Editing a nanobody against the chaperone NapD

Target, NapD from Alphaproteobacteria: MSDEIHISSLIVHARPDALANVTARIQALGGEIVPSAGDASRLIVLVEQPSARATADILDAINAIQGVYSALPVYHHAEPAVCLAEPMP

Starting nanobody, numbered sequentially along the chain: QLQLVESGGGLVQPGGSLRLSCEASGFTAGISIYYWYRQAPGKQRELVAFISHKYRTSYADSVKGRFTISRDNAKNTVYLQMNSLRPEDTAIYYCAKKEITFGGPDYYWGKGTPVTVSS

In silico complex, binder last:
């Protein structure tokens, strides 16, 4: 019963010339970059982790990447194990 | 528009196996959780299993050890391998998706595929 999943949406604002490195570092941390047209300074990042603490650790790591101005959560969702899950709408 | 289409249902004897597929088509821009639900006649729809974007899984106690959910992101397809089927597994099986993007979750449902487990 320990299959809880935490999913967060982050907006990462970074120096445009650092975006390739920032993207690579975020992906190495397990973040998923959502494709976005036309924005050279902001990335939408989805993070899936087994706990809120693990999510916070990734957010801290992203904020520490050279060239990142800010990384802020926009949305957070905890999906409980099936036996505790709420019905989907 | 994203559509979910289930297939692979049918009639099977107790102890048999079936593999359900759910193919997603259309627009997708986020990360997703896929679900299999089922609804037996006269009963409430129940969640059977889910698989996250990073392949983490969870199962209802009634199916653990017998059912396996999996996904192939290259084909936009999710599967439910059902082994050791029992008559109480008889239901319409539905694929569902929660897609999480910048603005929050969107929800999608398939139309269902019937499974009958009977002698």

All structures and binding effects described here are computed predictions, not measurements.

Problem 1. Do the edits I to F at position 100 and Y to K at position 107 reduce the binder's affinity for the target?

Solution. No, predicted affinity increases. In CDR3, F100 keeps the isoleucine's contacts with target I7 and Y75 and also reaches H77. K107 trades the tyrosine's contacts with target M88 and P89 for a salt bridge to E86. The binder shifts, gaining backbone hydrogen bonds to target S9 and Y75. Neither edit can be credited alone, and both are carried forward.

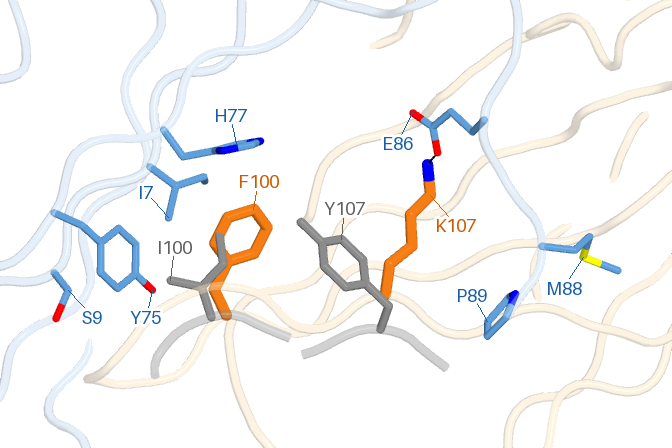
I to F at position 100 and Y to K at position 107, with target I7, Y75, H77 and E86; old side chains are gray, new ones orange and target residues blue. These views use one predicted model apiece and draw its polar contacts as dashes; the description keeps to bonds found in a majority of the models.

Problem 2. What happens to binding when the binder carries F to Y at position 102 and G to Q at position 103?

Solution. Predicted binding stays level. Y102 preserves the backbone hydrogen bond to target S9 and the contacts with I44 and V74, adding I11. Q103, like the glycine, only grazes target Y75. The new polar groups in CDR3 apparently add little, and neither edit is kept.

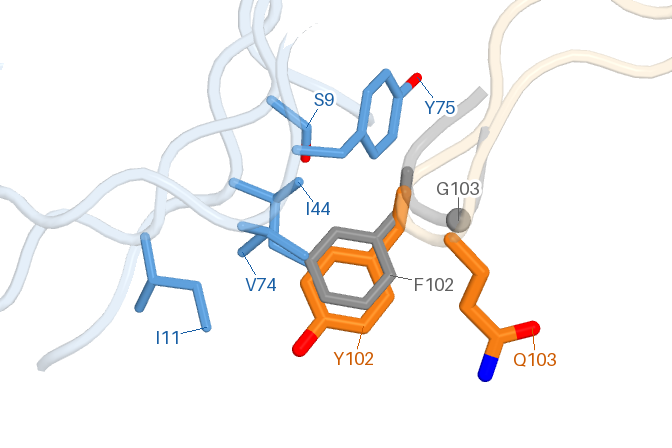
F to Y at position 102 and G to Q at position 103, with target S9, I44, V74 and Y75.

Problem 3. Do F to Y at position 50 and H to R at position 53 leave the binder's affinity intact?

Solution. Yes, modelled affinity is intact. In CDR2, Y50 adds hydrogen bonds to the target backbone at E79 and P80. R53 exchanges a backbone hydrogen bond to target E48 for a salt bridge with E32. The added contacts bring no clear gain, so the best design so far stands.

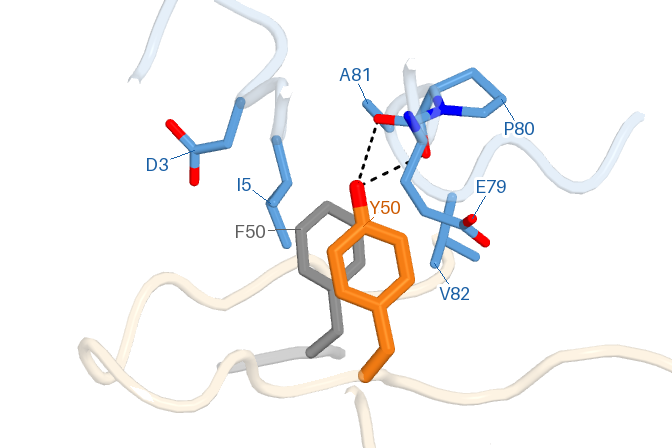
F to Y at position 50, with target I5, E79, P80 and V82.

Problem 4. Assume S to L at position 52 is introduced. Is binding predicted to drop?

Solution. Yes, it is predicted to drop sharply. The small serine in CDR2 sits against target I5 and hydrogen-bonds to E48. With leucine, the binder cannot be placed reliably, so its contacts are unknown. Leucine lacks the hydroxyl and may be too bulky here. The edit is discarded.

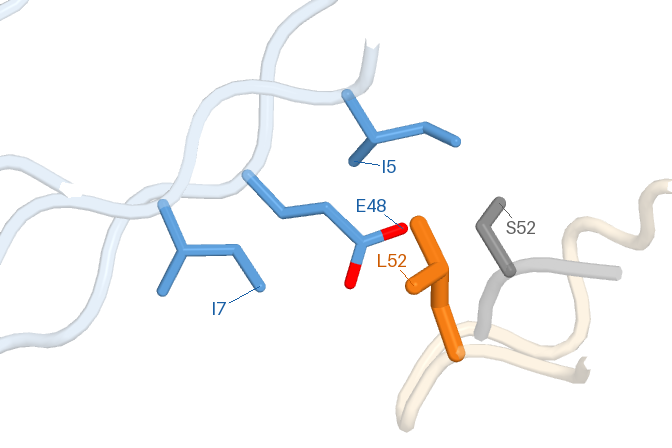
S to L at position 52, with target I5, I7 and E48.

Problem 5. Do G to R at position 30 and S to M at position 52 weaken the interaction?

Solution. Yes, the computed interaction weakens. In CDR1, R30 reaches target E32, where glycine had no stable contact. M52 still touches target I5 but loses the hydrogen bond to E48. The binder shifts, and its H53 also loses a backbone bond to target E48. Crowding at position 52 is a plausible cause, though not isolated here. Both edits are dropped.

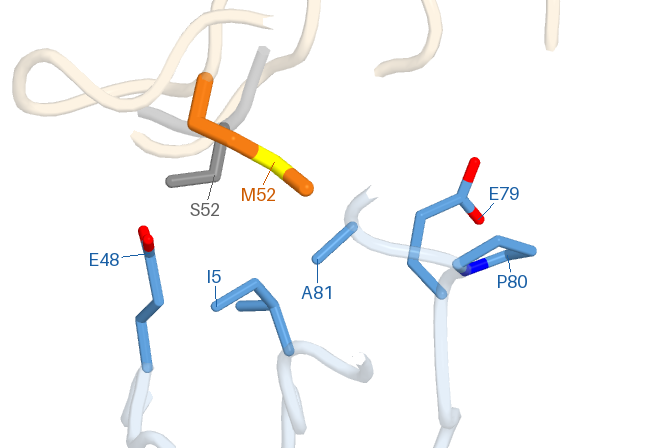
S to M at position 52, with target I5, E48 and E79.

Problem 6. Do K to Q at position 54 and F to L at position 102 reduce affinity?

Solution. No, predicted affinity seems steady. Q54 retains its backbone hydrogen bond to target E48, while its side chain bonds to the target backbone at G30 instead of E48. L102 preserves the contacts with target S9, I44 and V74, suggesting that this hydrophobic patch does not require a ring. Neither edit is kept.

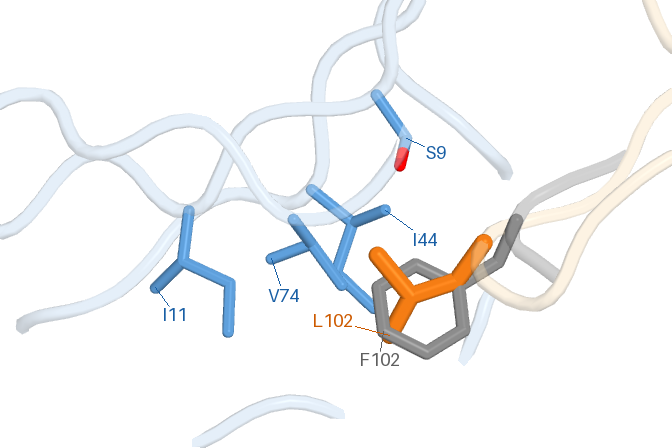
F to L at position 102, with target S9, I44 and V74.

Problem 7. What happens to binding with I to L at position 31 and G to L at position 103?

Solution. Binding is expected to improve. In CDR1, L31 still lies against target I7, L46 and V47, and touches E48 in place of E32. L103 only brushes target Y75, as glycine did. Leucine's branching may fit position 31 better, or replacing glycine may stiffen CDR3, but the contacts do not settle this. Both edits join the best design so far.

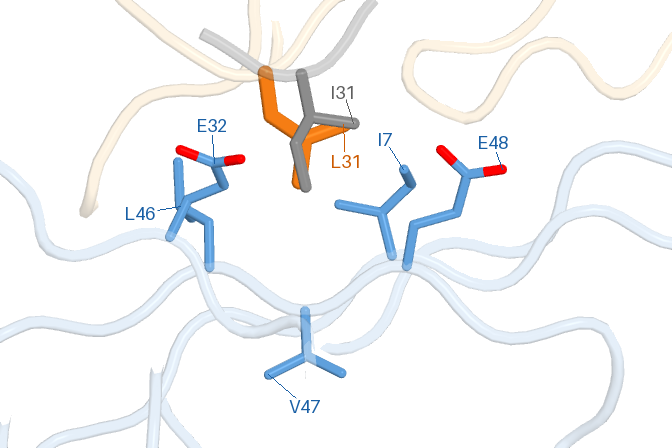
I to L at position 31, with target I7, L46, V47 and E48.

Problem 8. Does L to M at position 103 leave affinity intact?

Solution. Yes, computed affinity is intact. Methionine, like leucine, hardly meets target Y75, so the swap probably matters little. Contacts gained elsewhere, between the binder's framework and target M88, bring no evident benefit. L103 stays.

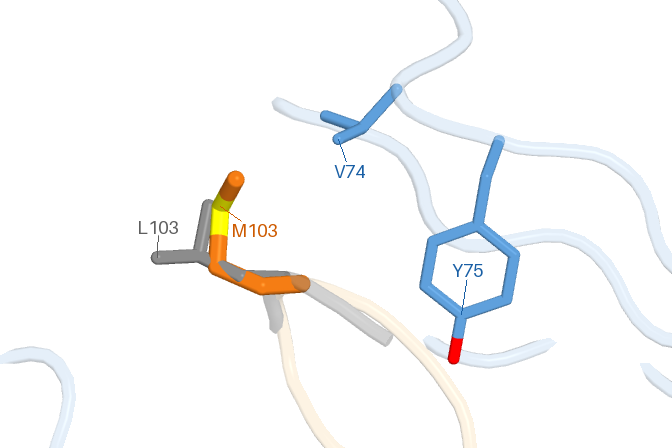
L to M at position 103, with target V74 and Y75.

Problem 9. Assume F to W at position 50 is introduced. Is binding predicted to drop?

Solution. No, it is predicted to stay level. The larger ring keeps contact with target I5, reaches D3 and V82, and hydrogen-bonds to the backbone of P80. Meanwhile, binder L31 loses target E48 and binder K54 loses its bond to target G30, which may offset those gains. F50 stays.

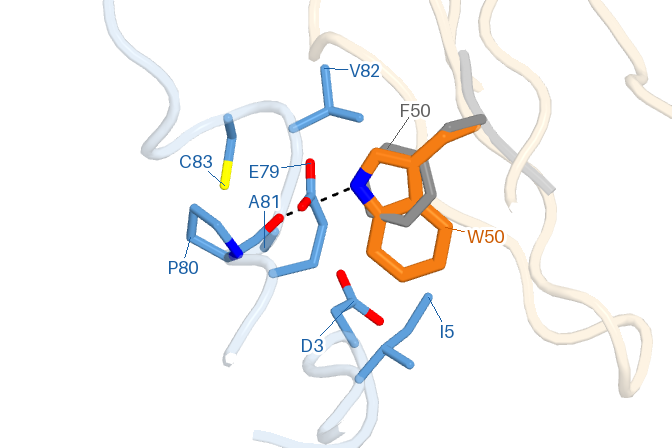
F to W at position 50, with target D3, I5, P80 and V82.

Problem 10. Do L to M at position 31 and T to G at position 101 weaken the interaction?

Solution. No, the modelled interaction tightens. M31 touches the same target residues as leucine, and G101 keeps the backbone hydrogen bond to target Y75, which needs no side chain. Binder H53 gains a hydrogen bond to target E32, while binder I33 loses target E79. Flexible methionine may settle more snugly, but the contacts single out neither edit. Both are carried forward.

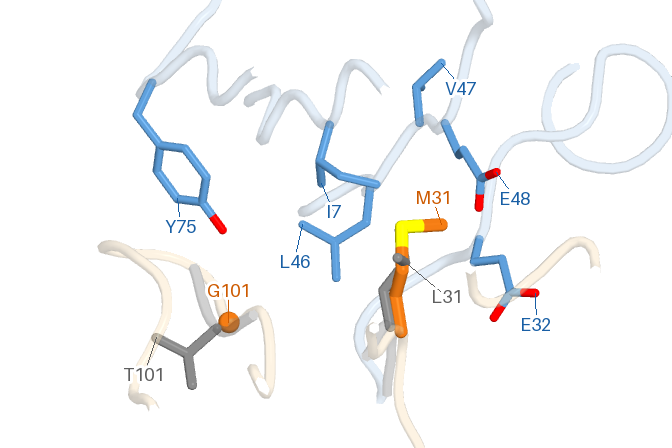
L to M at position 31 and T to G at position 101, with target I7, L46, V47, E48 and Y75.

Problem 11. Do S to H at position 52 and P to M at position 105 reduce affinity?

Solution. Yes, predicted affinity decreases greatly. H52 still hydrogen-bonds to target E48 but leaves I5, and binder H53 and K54 lose their backbone bonds to target E48. In CDR3, M105 adds target H77 to the proline's contact with Y75. A bulky residue at 52 probably displaces CDR2, although losing proline may also contribute. Both edits are discarded.

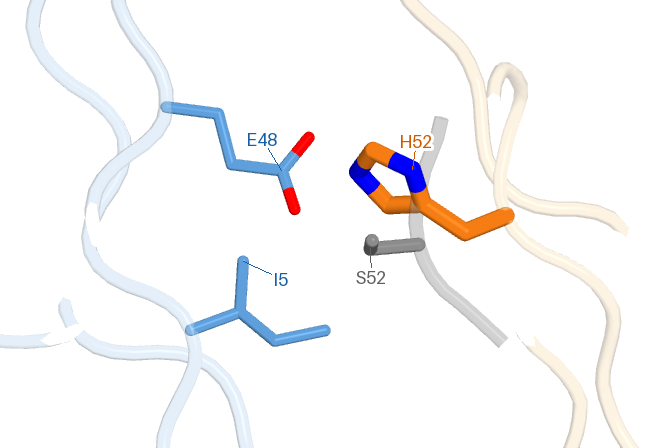
S to H at position 52, with target I5 and E48.

Problem 12. What happens to binding when the binder carries F to L at position 100?

Solution. Predicted binding deteriorates severely. Phenylalanine spans target I7, L46, Y75 and H77, whereas leucine reaches only I7. Binder M31 also loses contact with target I7, V47 and E48. This lone edit suggests that hydrophobicity is not enough: a broad, flat ring seems needed to bridge these target strands. F100 stays.

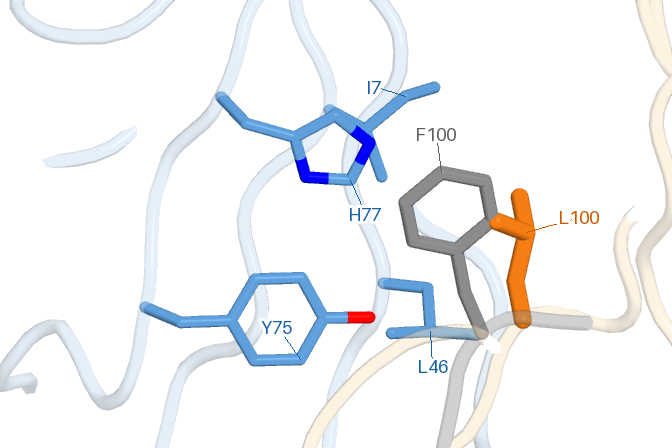
F to L at position 100, with target I7, L46, Y75 and H77.

Problem 13. Do F to V at position 50 and F to V at position 100 leave affinity intact?

Solution. No, computed affinity drops steeply. V50 loses target E79 and scarcely reaches I5. V100 retains only target I7, and neighbouring G101 loses its backbone bond to target Y75. Valine looks too short at both sites, but the edit at 100 might explain the drop alone. Neither is kept.

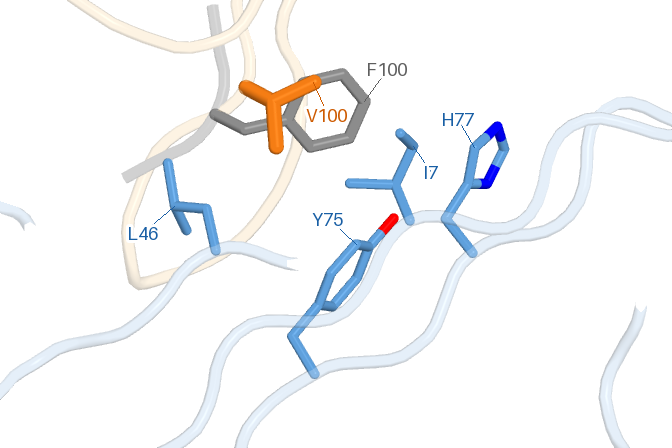
F to V at position 100, with target I7, L46, Y75 and H77.

Problem 14. Assume K to H at position 107 is introduced. Is binding predicted to drop?

Solution. No, it is predicted to stay level. Histidine gives up the salt bridge to target E86 and finds no lasting partner. That bridge thus appears dispensable, perhaps because water competes for the charges. K107 stays.

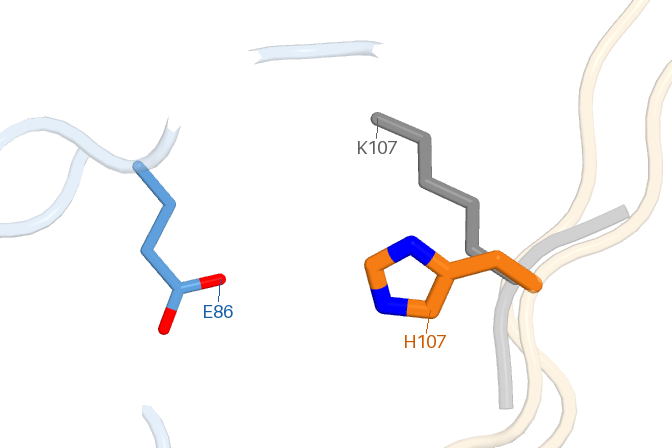
K to H at position 107, with target E86.

Problem 15. Does H to K at position 53 weaken the interaction?

Solution. No, the predicted interaction tightens. Histidine hydrogen-bonds to target E32 and, through its backbone, to E48. Lysine instead lies against E32 and forms a salt bridge with it. Its positive charge plausibly suits this acidic loop residue. Yet arginine makes the same bridge without a gain in design 3, so side-chain shape or the other differences between those designs may matter too. K53 is carried forward.

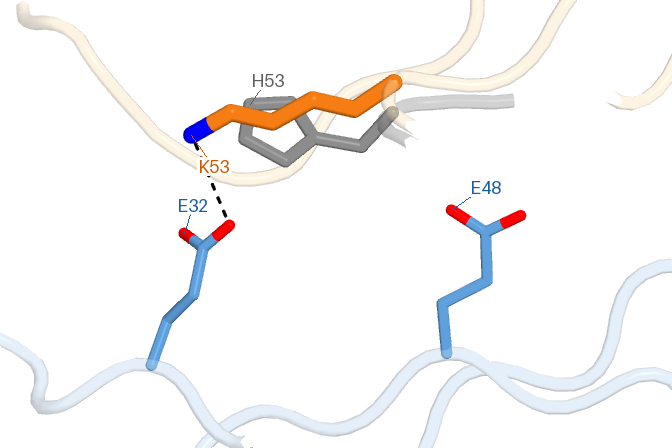
H to K at position 53, with target E32 and E48.

Problem 16. Does F to Y at position 50, made alone, reduce affinity?

Solution. No, modelled affinity seems steady. Tyrosine keeps target I5 and E79, adds P80 and V82, and hydrogen-bonds to the backbone of D3 and P80. Binder K98, however, loses its hold on target H77, possibly cancelling the benefit. The best design so far is unchanged.

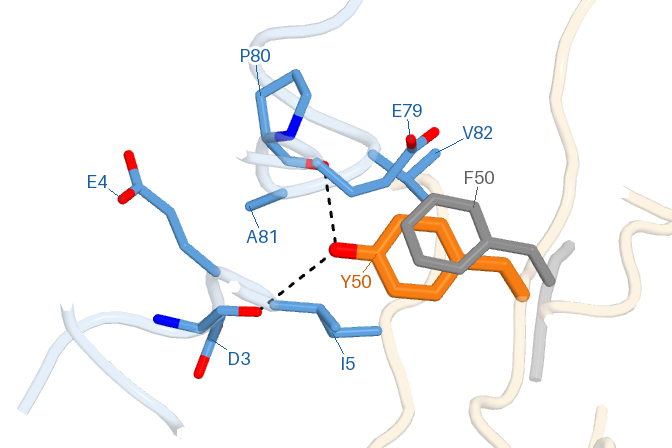
F to Y at position 50, with target D3, I5, E79, P80 and V82.

Problem 17. What happens to binding with K to H at position 53 and F to Q at position 100?

Solution. Binding is expected to deteriorate greatly. No dependable model of the complex emerges, so the new contacts are unknown. The edits remove the lysine that pairs with target E32 and the ring that meets target I7, Y75 and H77. Since earlier designs tolerate H53, polar glutamine at 100 is the likelier main cause. Both edits are dropped.

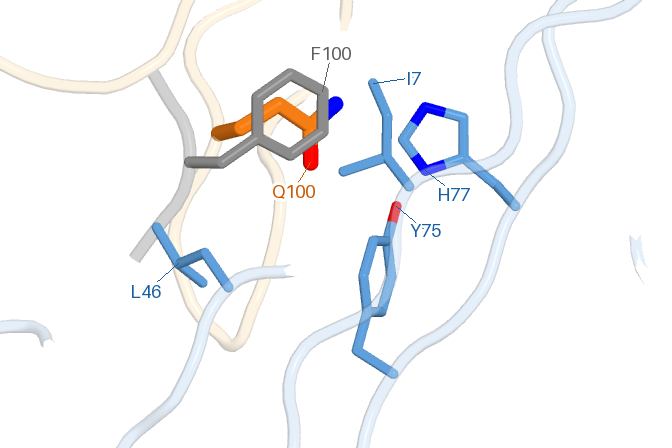
F to Q at position 100, with target I7, L46, Y75 and H77.

The best design overall is design 15: QLQLVESGGGLVQPGGSLRLSCEASGFTAGMSIYYWYRQAPGKQRELVAFISKKYRTSYADSVKGRFTISRDNAKNTVYLQMNSLRPEDTAIYYCAKKEFGFLGPDKYWGKGTPVTVSS

It differs from the start by carrying M31, K53, F100, G101, L103 and K107. It is predicted to bind far better, with moderate confidence in its modelled interface.

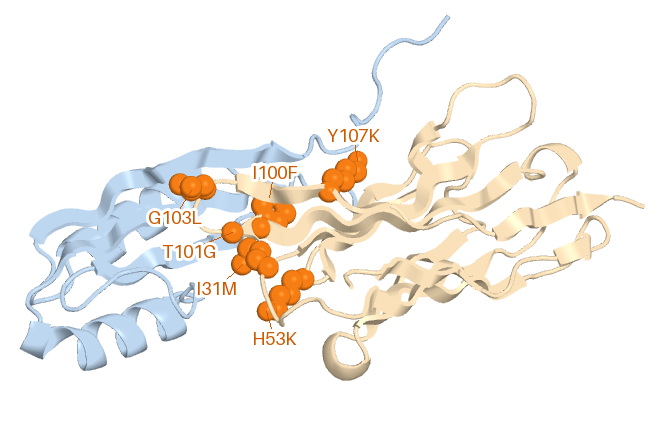
The whole final complex, with the target pale blue, the binder pale orange and side chains that differ from the start as orange spheres.

Against NapD, the predictions favor hydrophobic contact with the target's strands. Binder position 100 prefers phenylalanine across target I7, Y75 and H77. Position 31 suits a flexible hydrophobic side chain such as methionine beside target I7, L46 and V47. Position 102 accepts a ring or leucine against target I44 and V74, and position 50 accepts F, Y or W against target I5.

At the target's acidic residues, they favor a small serine at binder position 52, bonded to target E48, and lysine at 53, paired with target E32. Binder positions 54, 103 and 107 tolerate the alternatives tried. The predictions argue against enlarging residue 52, replacing the ring at 100 with a smaller or polar side chain, or assuming that extra contacts alone make a better design.